Q: The target is a phage head-tail adapter protein from Bacillota: MINDLLNQDCFIIKTVRDSYGDYIQGDPIHTDCRTSEKFENVKNKAGEEVVSSLRFWLPKDVDINEKNLTDTLIRYHDKDYSIISMQNRIDLMGETLFKVVYV

The starting nanobody is: AVQLQASGGGFVQPGGSLRLSCAASGFTIPIEPMGWFRQAPGKEREFVSYILITFGKTYYEDSVKGRFTISRDNSKNTVYLQMNSLRAEDTATYYCAALTFDELSFTHRTYWGQGTQVTVSS

Predicted complex (target, then binder):
């Protein structure tokens, strides 16, 4: 029932490099989301502060983690976004409630 | 200074009611979630209830479902725990807790109030 709070739609897209170094995008995978425009300073994987454009709240079971940020895009309203950072938002017992992604 | 000020505890007979309040002040980053834990003498601290401040979604430990109601007043940065049909086993110190997440340091931090005593006895 917590996922009922995610009342919008977006798509997760995995990318890989072929043997020639070219990017190949996989098929988009639908997920529920909730997003807002948020221009916030966040740290990327390299520790650099960058300004985000959107924040996505996603189900905790989506295939996005610290190891695959650079291989994963989010498609929202027909635009593809690169992920700046991902974080787990937890409850007071330390259990993950949502994944939150900044693009 | 960051503070969670809990109040509203007291002495009450079985079947009675109390309303706890927890006011948050001094926080410079958003709180999500806030809630209540309790601890009776000689026992481990246990979860009672929390609320997602952003969404208003509530969660309860099974033994308090239907008797306790958590709510929020976002204009006052305050959560409430309405405790009805109180039983002797509800006797405990009740602690307010709040969780923050700093998006620049990627740090979660839990803050605890001082506690308020609830005693249910005839």
């Amino acid at each position: 029932m917590i996922n009922d709070l995610l009342n919008q739609d977006c798509f997760i897209i995995k990318t890989v490099r072929d043997s020639y170094g070219d990017y190949i995008q996989g098929d988009p995978i639908h997920t529920d989301c909730r997003t807002s425009e948020k221009f916030e300073n966040v740290k990327n994987k390299a520790g650099e502060e960058v300004v985000s454009s959107l924040r996505f709240w996603l189900p905790k079971d989506v295939d996005i983690n610290e190891k695959n940020l650079t291989d994963t895009l989010i498609r929202y309203h027909d635009k593809d976004y690169s992920i700046i950072s991902m974080q787990n938002r937890i409850d007071l017992m330390g259990e993950t409630l949502f994944k939150v992604v900044y693009v | 200074a960051v503070q969670l000020q809990a109040s509203g505890g007291g002495f009450v007979q079985p079947g009675g009611s109390l309303r706890l309040s927890c006011a948050a002040s001094g926080f410079t980053i958003p709180i999500e979630p806030m809630g209540w834990f309790r601890q009776a003498p000689g026992k481990e601290r246990e979860f009672v209830s929390y609320i997602l401040i952003t969404f208003g979604k509530t969660y309860y430990e099974d033994s308090v479902k239907g008797r306790f109601t958590i709510s929020r007043d976002n204009s006052k940065n305050t959560v409430y725990l309405q405790m009805n049909s109180l039983r002797a086993e509800d006797t405990a110190t009740y602690y307010c807790a709040a969780l923050t997440f700093d998006e620049l340091s990627f740090t979660h931090r839990t803050y605890w109030g001082q506690g308020t005593q609830v005693t249910v006895s005839s």

A: All structures and outcomes here are computed predictions about the interface, not measurements.

Q: Does Y50→R/L104→Q undermine what the starting nanobody does well?

A: Yes, predicted binding weakens. Y50 in CDR2 hydrogen-bonds to target D91 and lies against L92 and M93, while L104 in CDR3 meets target N41, V42 and E49. The mutant cannot be placed reliably, perhaps because both replacements sacrifice nonpolar packing.

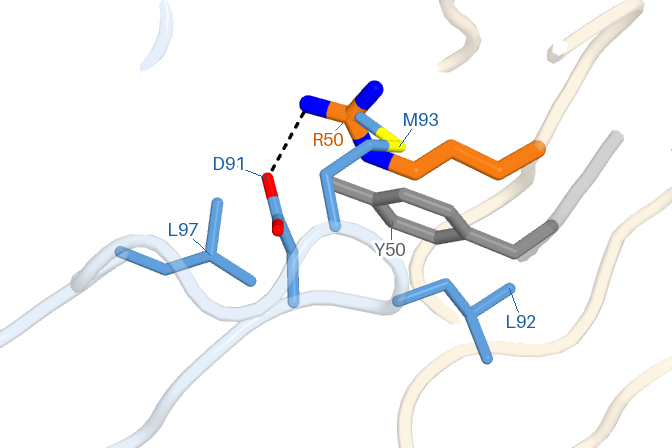
Y50→R beside target D91, L92 and M93, with the old side chain gray, the new orange and target residues blue. Dashes in these pictures mark polar contacts in a single prediction; the text follows the consensus of the predictions, so the two can differ.

Q: What is the expected outcome of G35→F/L104→F?

A: Probably diminished binding, with no dependable bound arrangement. G35 in CDR1 only grazes target L92. A ring there, or in place of L104 beside target V42, may be too bulky.

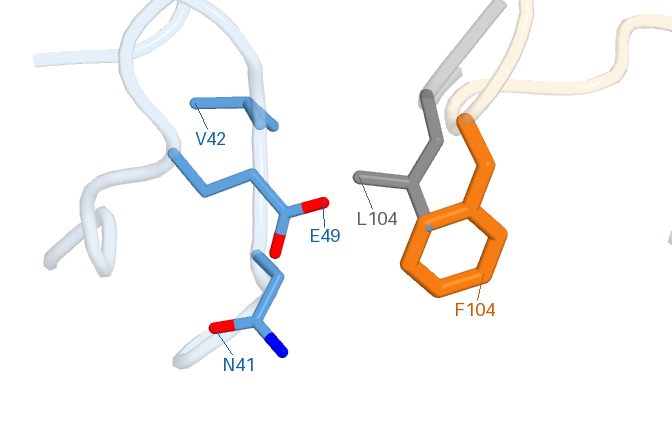
L104→F overlaid on the earlier pose, near target N41, V42 and E49.

Q: Would G35→S/Y59→T/F101→T/F106→L outcompete the running best?

A: No, it is predicted to lose. Three rings go: CDR2's Y59 near target I2, and CDR3's F101 on target Q87 and R89 and F106 on target K43. The new contacts are uncertain, and no single replacement can be blamed.

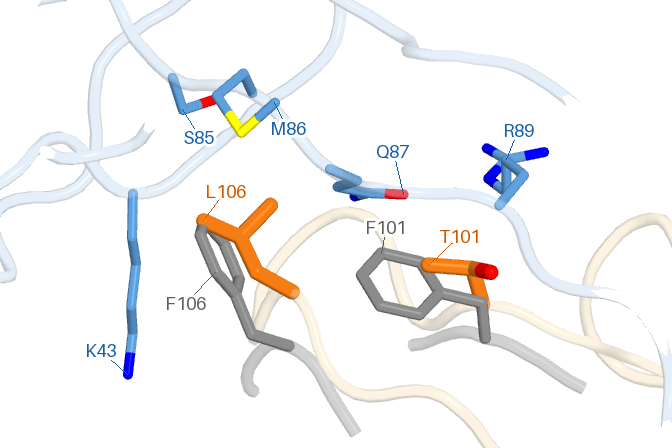
F101→T/F106→L near target K43, Q87 and R89.

Q: Does A97→I/E103→L/H108→M/T110→S, all in CDR3, improve recognition?

A: No, modelled recognition worsens, and placement is unclear. Leucine cannot keep E103's salt bridge to target R89 or hydrogen bond to target Y102. H108's hydrogen bond to the target N88 backbone and A97's fit against target L92 may also suffer.

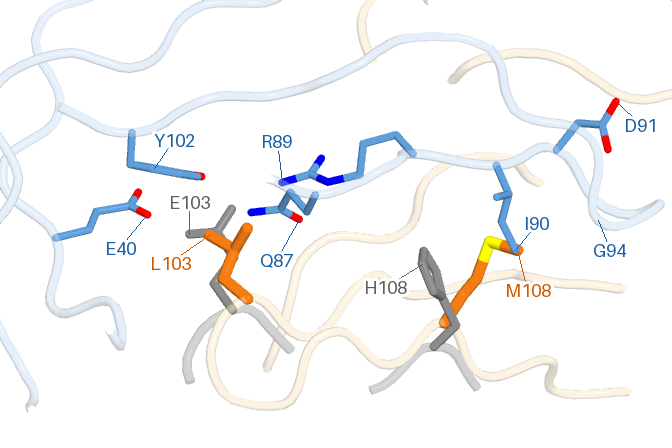
E103→L/H108→M overlaid on the earlier pose, near target R89, I90 and Y102.

Q: How does P33→I/T54→E rate?

A: Strongly beneficial, the predictions say, making this the running best. I33 in CDR1 covers target D91 and L92 as proline does, and position 54 in CDR2 still has no steady partner. Binder E32 gains a salt bridge to target R89, possibly because the loop settles differently without proline, though neither replacement is isolated.

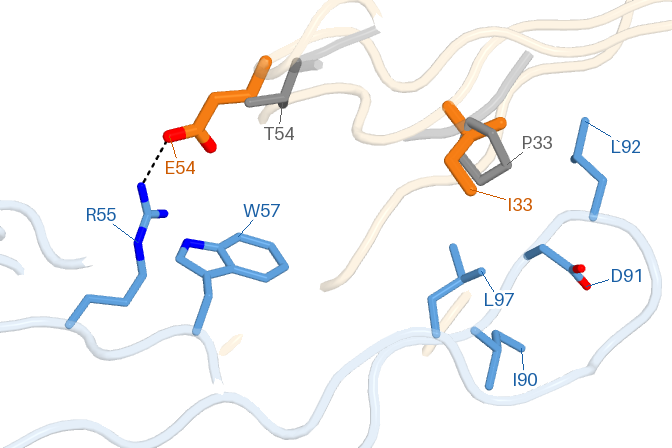
P33→I/T54→E near target R55, W57, D91 and L92.

Q: Does Y50→R/F55→V/L104→F/H108→R undermine the running best?

A: Yes, severely in the prediction, which yields no trustworthy complex. CDR2's F55 rests on target L5, R34 and W57, a surface valine probably cannot span. The arginines also put charge where Y50 meets target L92 and M93, and where H108 meets target R89 and I90.

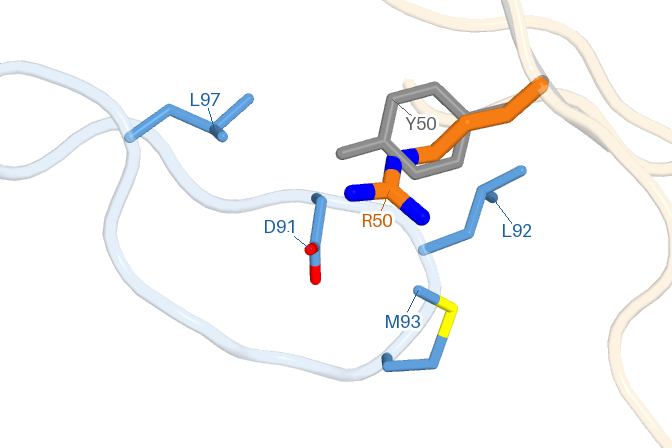
Y50→R overlaid on the earlier pose, near target D91, L92 and M93.

Q: What should be expected of E32→Y/F101→D?

A: Probably diminished binding. Y32 trades the salt bridge with target R89 for packing and a hydrogen bond to the target I90 backbone. D101 takes over the bridge but loses target Q87, suggesting that the acid's location matters.

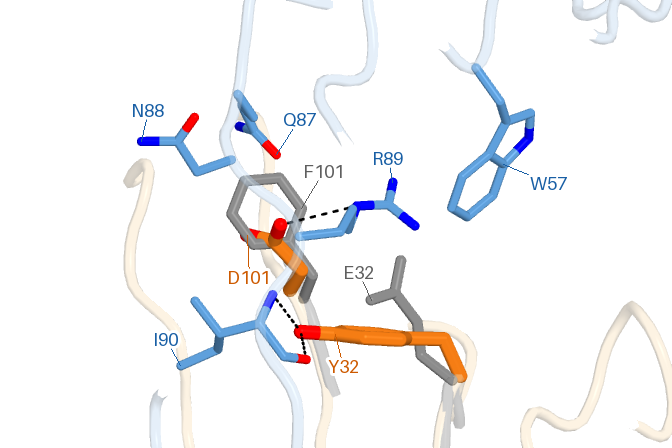
E32→Y/F101→D near target Q87, R89 and I90.

Q: Would F101→D/H108→I outcompete the running best?

A: No, it is expected to lose badly, with no reliable docking. The two original rings cover target Q87, R89 and I90, so removing both may loosen CDR3's hold on that strand.

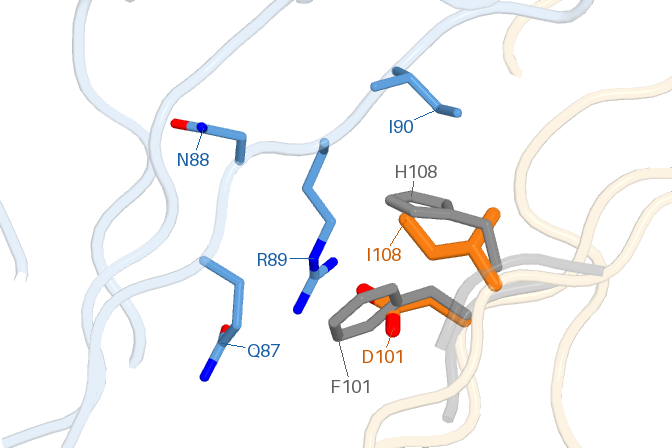
F101→D/H108→I overlaid on the earlier pose, near target Q87, R89 and I90.

Q: Does L52→K/F55→L/K57→G/L104→S confer improved recognition?

A: No, predicted recognition worsens sharply, and the new contacts are unresolved. CDR2 gains a charge near target L97 and F98 while losing the ring on target W57 and a side chain on target L5. L104 on target N41 shrinks too. Lost hydrophobic coverage is a plausible cause.

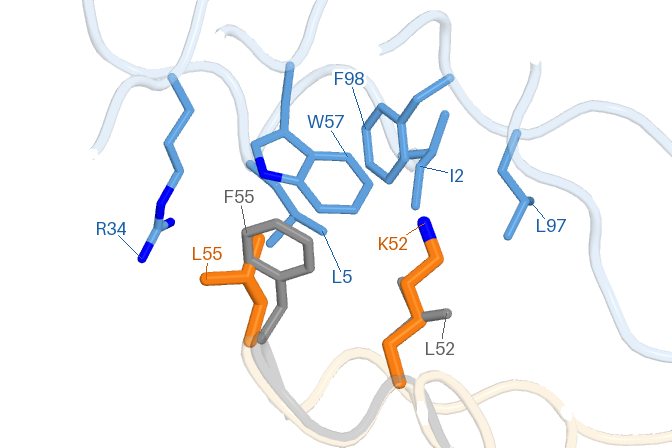
L52→K/F55→L overlaid on the earlier pose, near target L5, W57, L97 and F98.

Q: How does M34→F/L104→I rate?

A: Neutral for predicted binding, so the running best stays. Position 34 in CDR1 skims target L92 either way, and I104 gives up target N41 and just brushes K43. New contacts from binder L52 and L99 to target L97 and L92, respectively, may compensate.

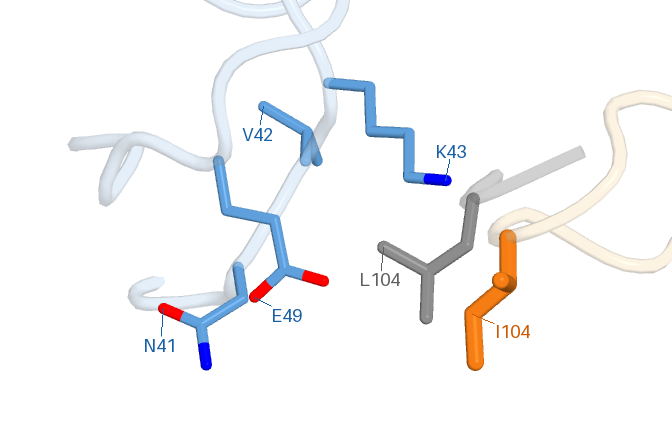
L104→I near target N41, V42 and K43.

Q: Does A98→Y/E103→V undermine what already works?

A: No, it is predicted to build on it, and becomes the running best. V103 gives up glutamate's salt bridge and hydrogen bond, but nestles against target V42 and Y102 and removes a negative charge beside target E40. That relief may help, although Y98, still barely reaching target L92, could contribute. Elsewhere, binder F37, L52 and E54 gain packing, while Y50 loses its hydrogen bond.

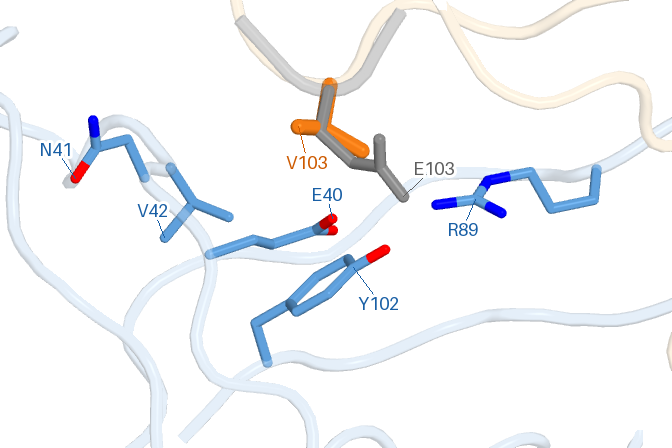
E103→V near target E40, V42 and Y102.

Q: What is the expected outcome of Y98→A/V103→A?

A: Probably diminished binding. A103 keeps target Y102 but misses V42, and the added packing from binder F37, L52 and E54 disappears. Alanine is also uncharged, so bulk at one or both positions seems to matter.

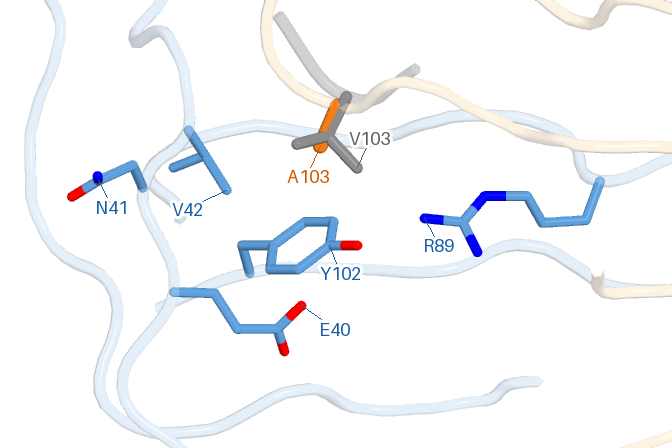
V103→A near target E40, V42 and Y102.

Q: Would E32→L/T110→A outcompete the running best?

A: No, it is predicted to lose. L32 still touches target R89 but cannot pair with its charge. Position 110 hardly reaches target L92 either way, making the lost salt bridge the likelier cause.

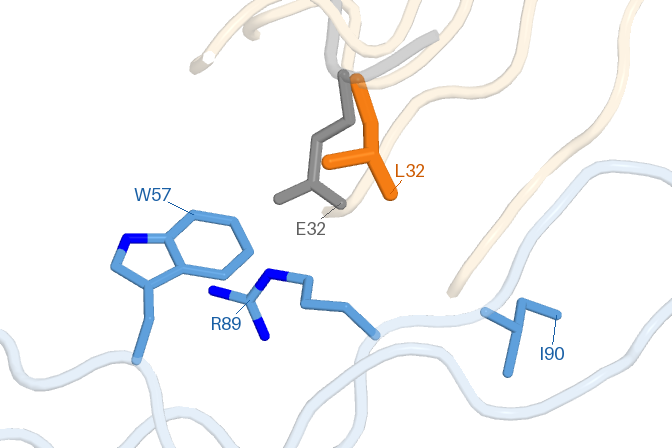
E32→L near target W57, R89 and I90.

Q: Does K57→A/F106→D improve recognition?

A: Yes, computed recognition improves, and both replacements carry forward. A57 keeps the contact with target L5, while D106 leaves target K43 and only grazes Q87. Binder L99 picks up target L92, but the contacts do not clearly explain the gain.

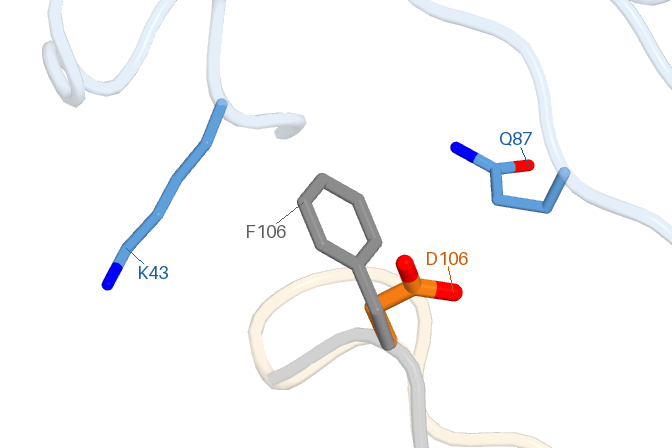
F106→D near target K43 and Q87.

Q: How does Y50→E/L52→Q/F101→V/D106→M rate?

A: Very harmful to predicted binding. E50 hydrogen-bonds to the target L92 backbone but puts an acid beside target D91, where a ring had packed. Q52 loses target L97, and V101 loses target Q87. Repulsion and lost packing probably outweigh M106's new contacts with that glutamine.

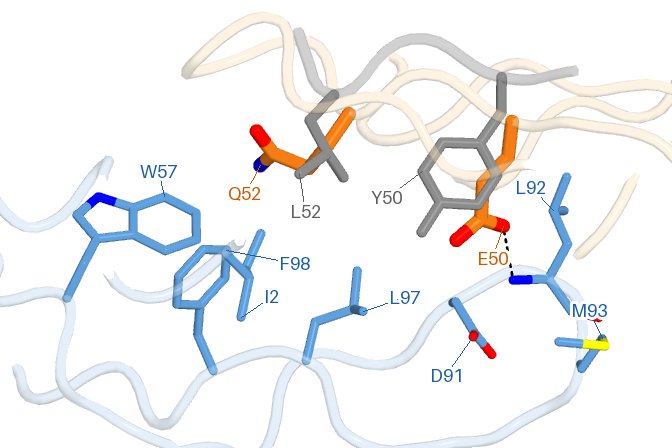
Y50→E/L52→Q near target D91, L92, M93 and L97.

Q: Does E54→I/T110→E undermine the running best?

A: Yes, modelled binding weakens. In the running best, E54 now forms a salt bridge with target R55 and leans on W57; isoleucine keeps only the packing. E110, like threonine, scarcely meets target L92, so the missing bridge is the more apparent explanation.

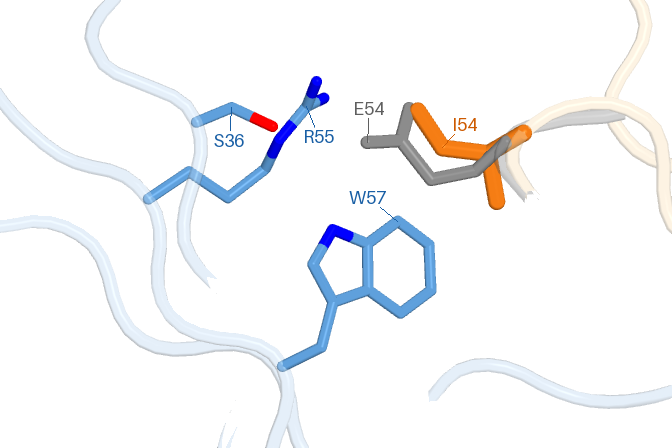
E54→I near target S36, R55 and W57.

Q: What should be expected of Y59→F/F101→H/T107→K/T110→L?

A: Probably improved binding, and it becomes the running best. H101 keeps a ring against target R89 and adds hydrogen bonds to it and Q87, which may suit this polar patch. F59 retains target I2, while positions 107 and 110 still make little or no contact. Credit belongs to the set.

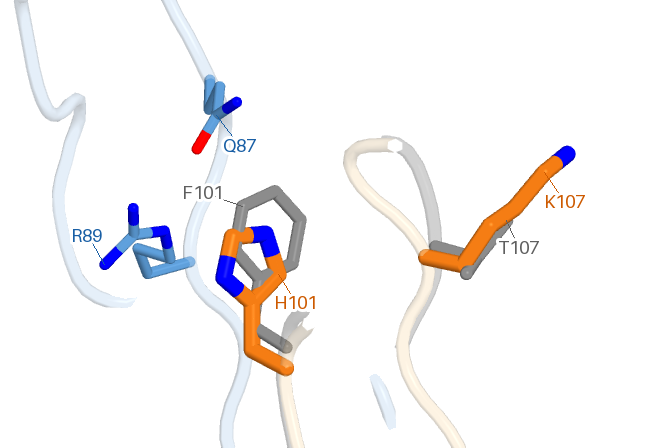
F101→H/T107→K with target Q87 and R89.

Q: Would L52→E/E54→D/L104→E/D106→H outcompete the running best?

A: No, it is predicted to lose heavily. E52 abandons target L97, and E104 leaves target N41, V42, K43 and E49, suggesting that acids suit neither leucine site. D54 switches its salt bridge from target R55 to R89, and H106 loses target Q87.

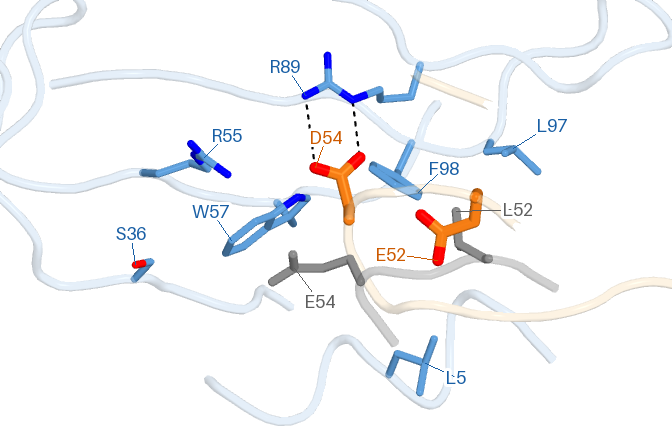
L52→E/E54→D near target R55, W57, R89 and L97.

Q: Which design ranks highest overall?

A: The one carrying P33→I/T54→E/K57→A/Y59→F/A98→Y/F101→H/E103→V/F106→D/T107→K/T110→L. It has a confidently modelled interface and is predicted to bind far better than the start.

Its sequence is: AVQLQASGGGFVQPGGSLRLSCAASGFTIPIEIMGWFRQAPGKEREFVSYILIEFGATFYEDSVKGRFTISRDNSKNTVYLQMNSLRAEDTATYYCAYLTHDVLSDKHRLYWGQGTQVTVSS

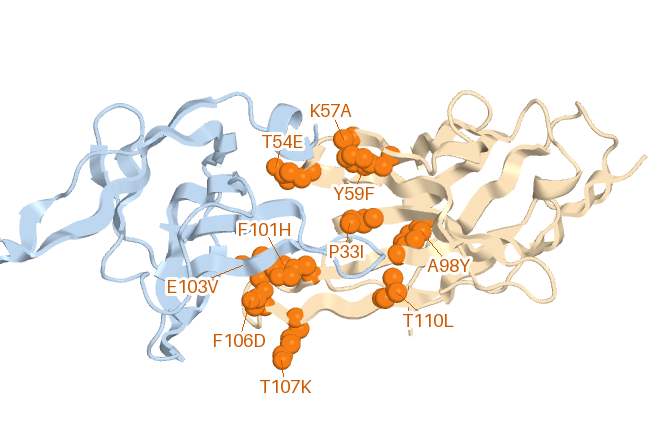
The final complex, with the target pale blue, the binder pale orange and side chains differing from the start as orange spheres.

Q: What does this target want from a binder?

A: The predictions favor hydrophobic cover over the target's D91–M93 loop, from binder I33, F37, F47, Y50 and A97. They also favor leucine at 52 against target L97, a ring at 55 against target L5 and W57, and an aliphatic side chain at 104 near target V42 and K43.

Around that packing, they favor glutamates at 32 and 54 for target R89 and R55, a hydrogen-bonding ring at 101 for target Q87 and R89, and valine at 103 against target Y102, with binder L99 and H108 covering target I90.

They disfavor charge at binder 50 and 52, polar or aromatic side chains at 104, a smaller residue at 55, and acids facing target D91 or E40. Since the replacements come in groups, each preference remains an inference.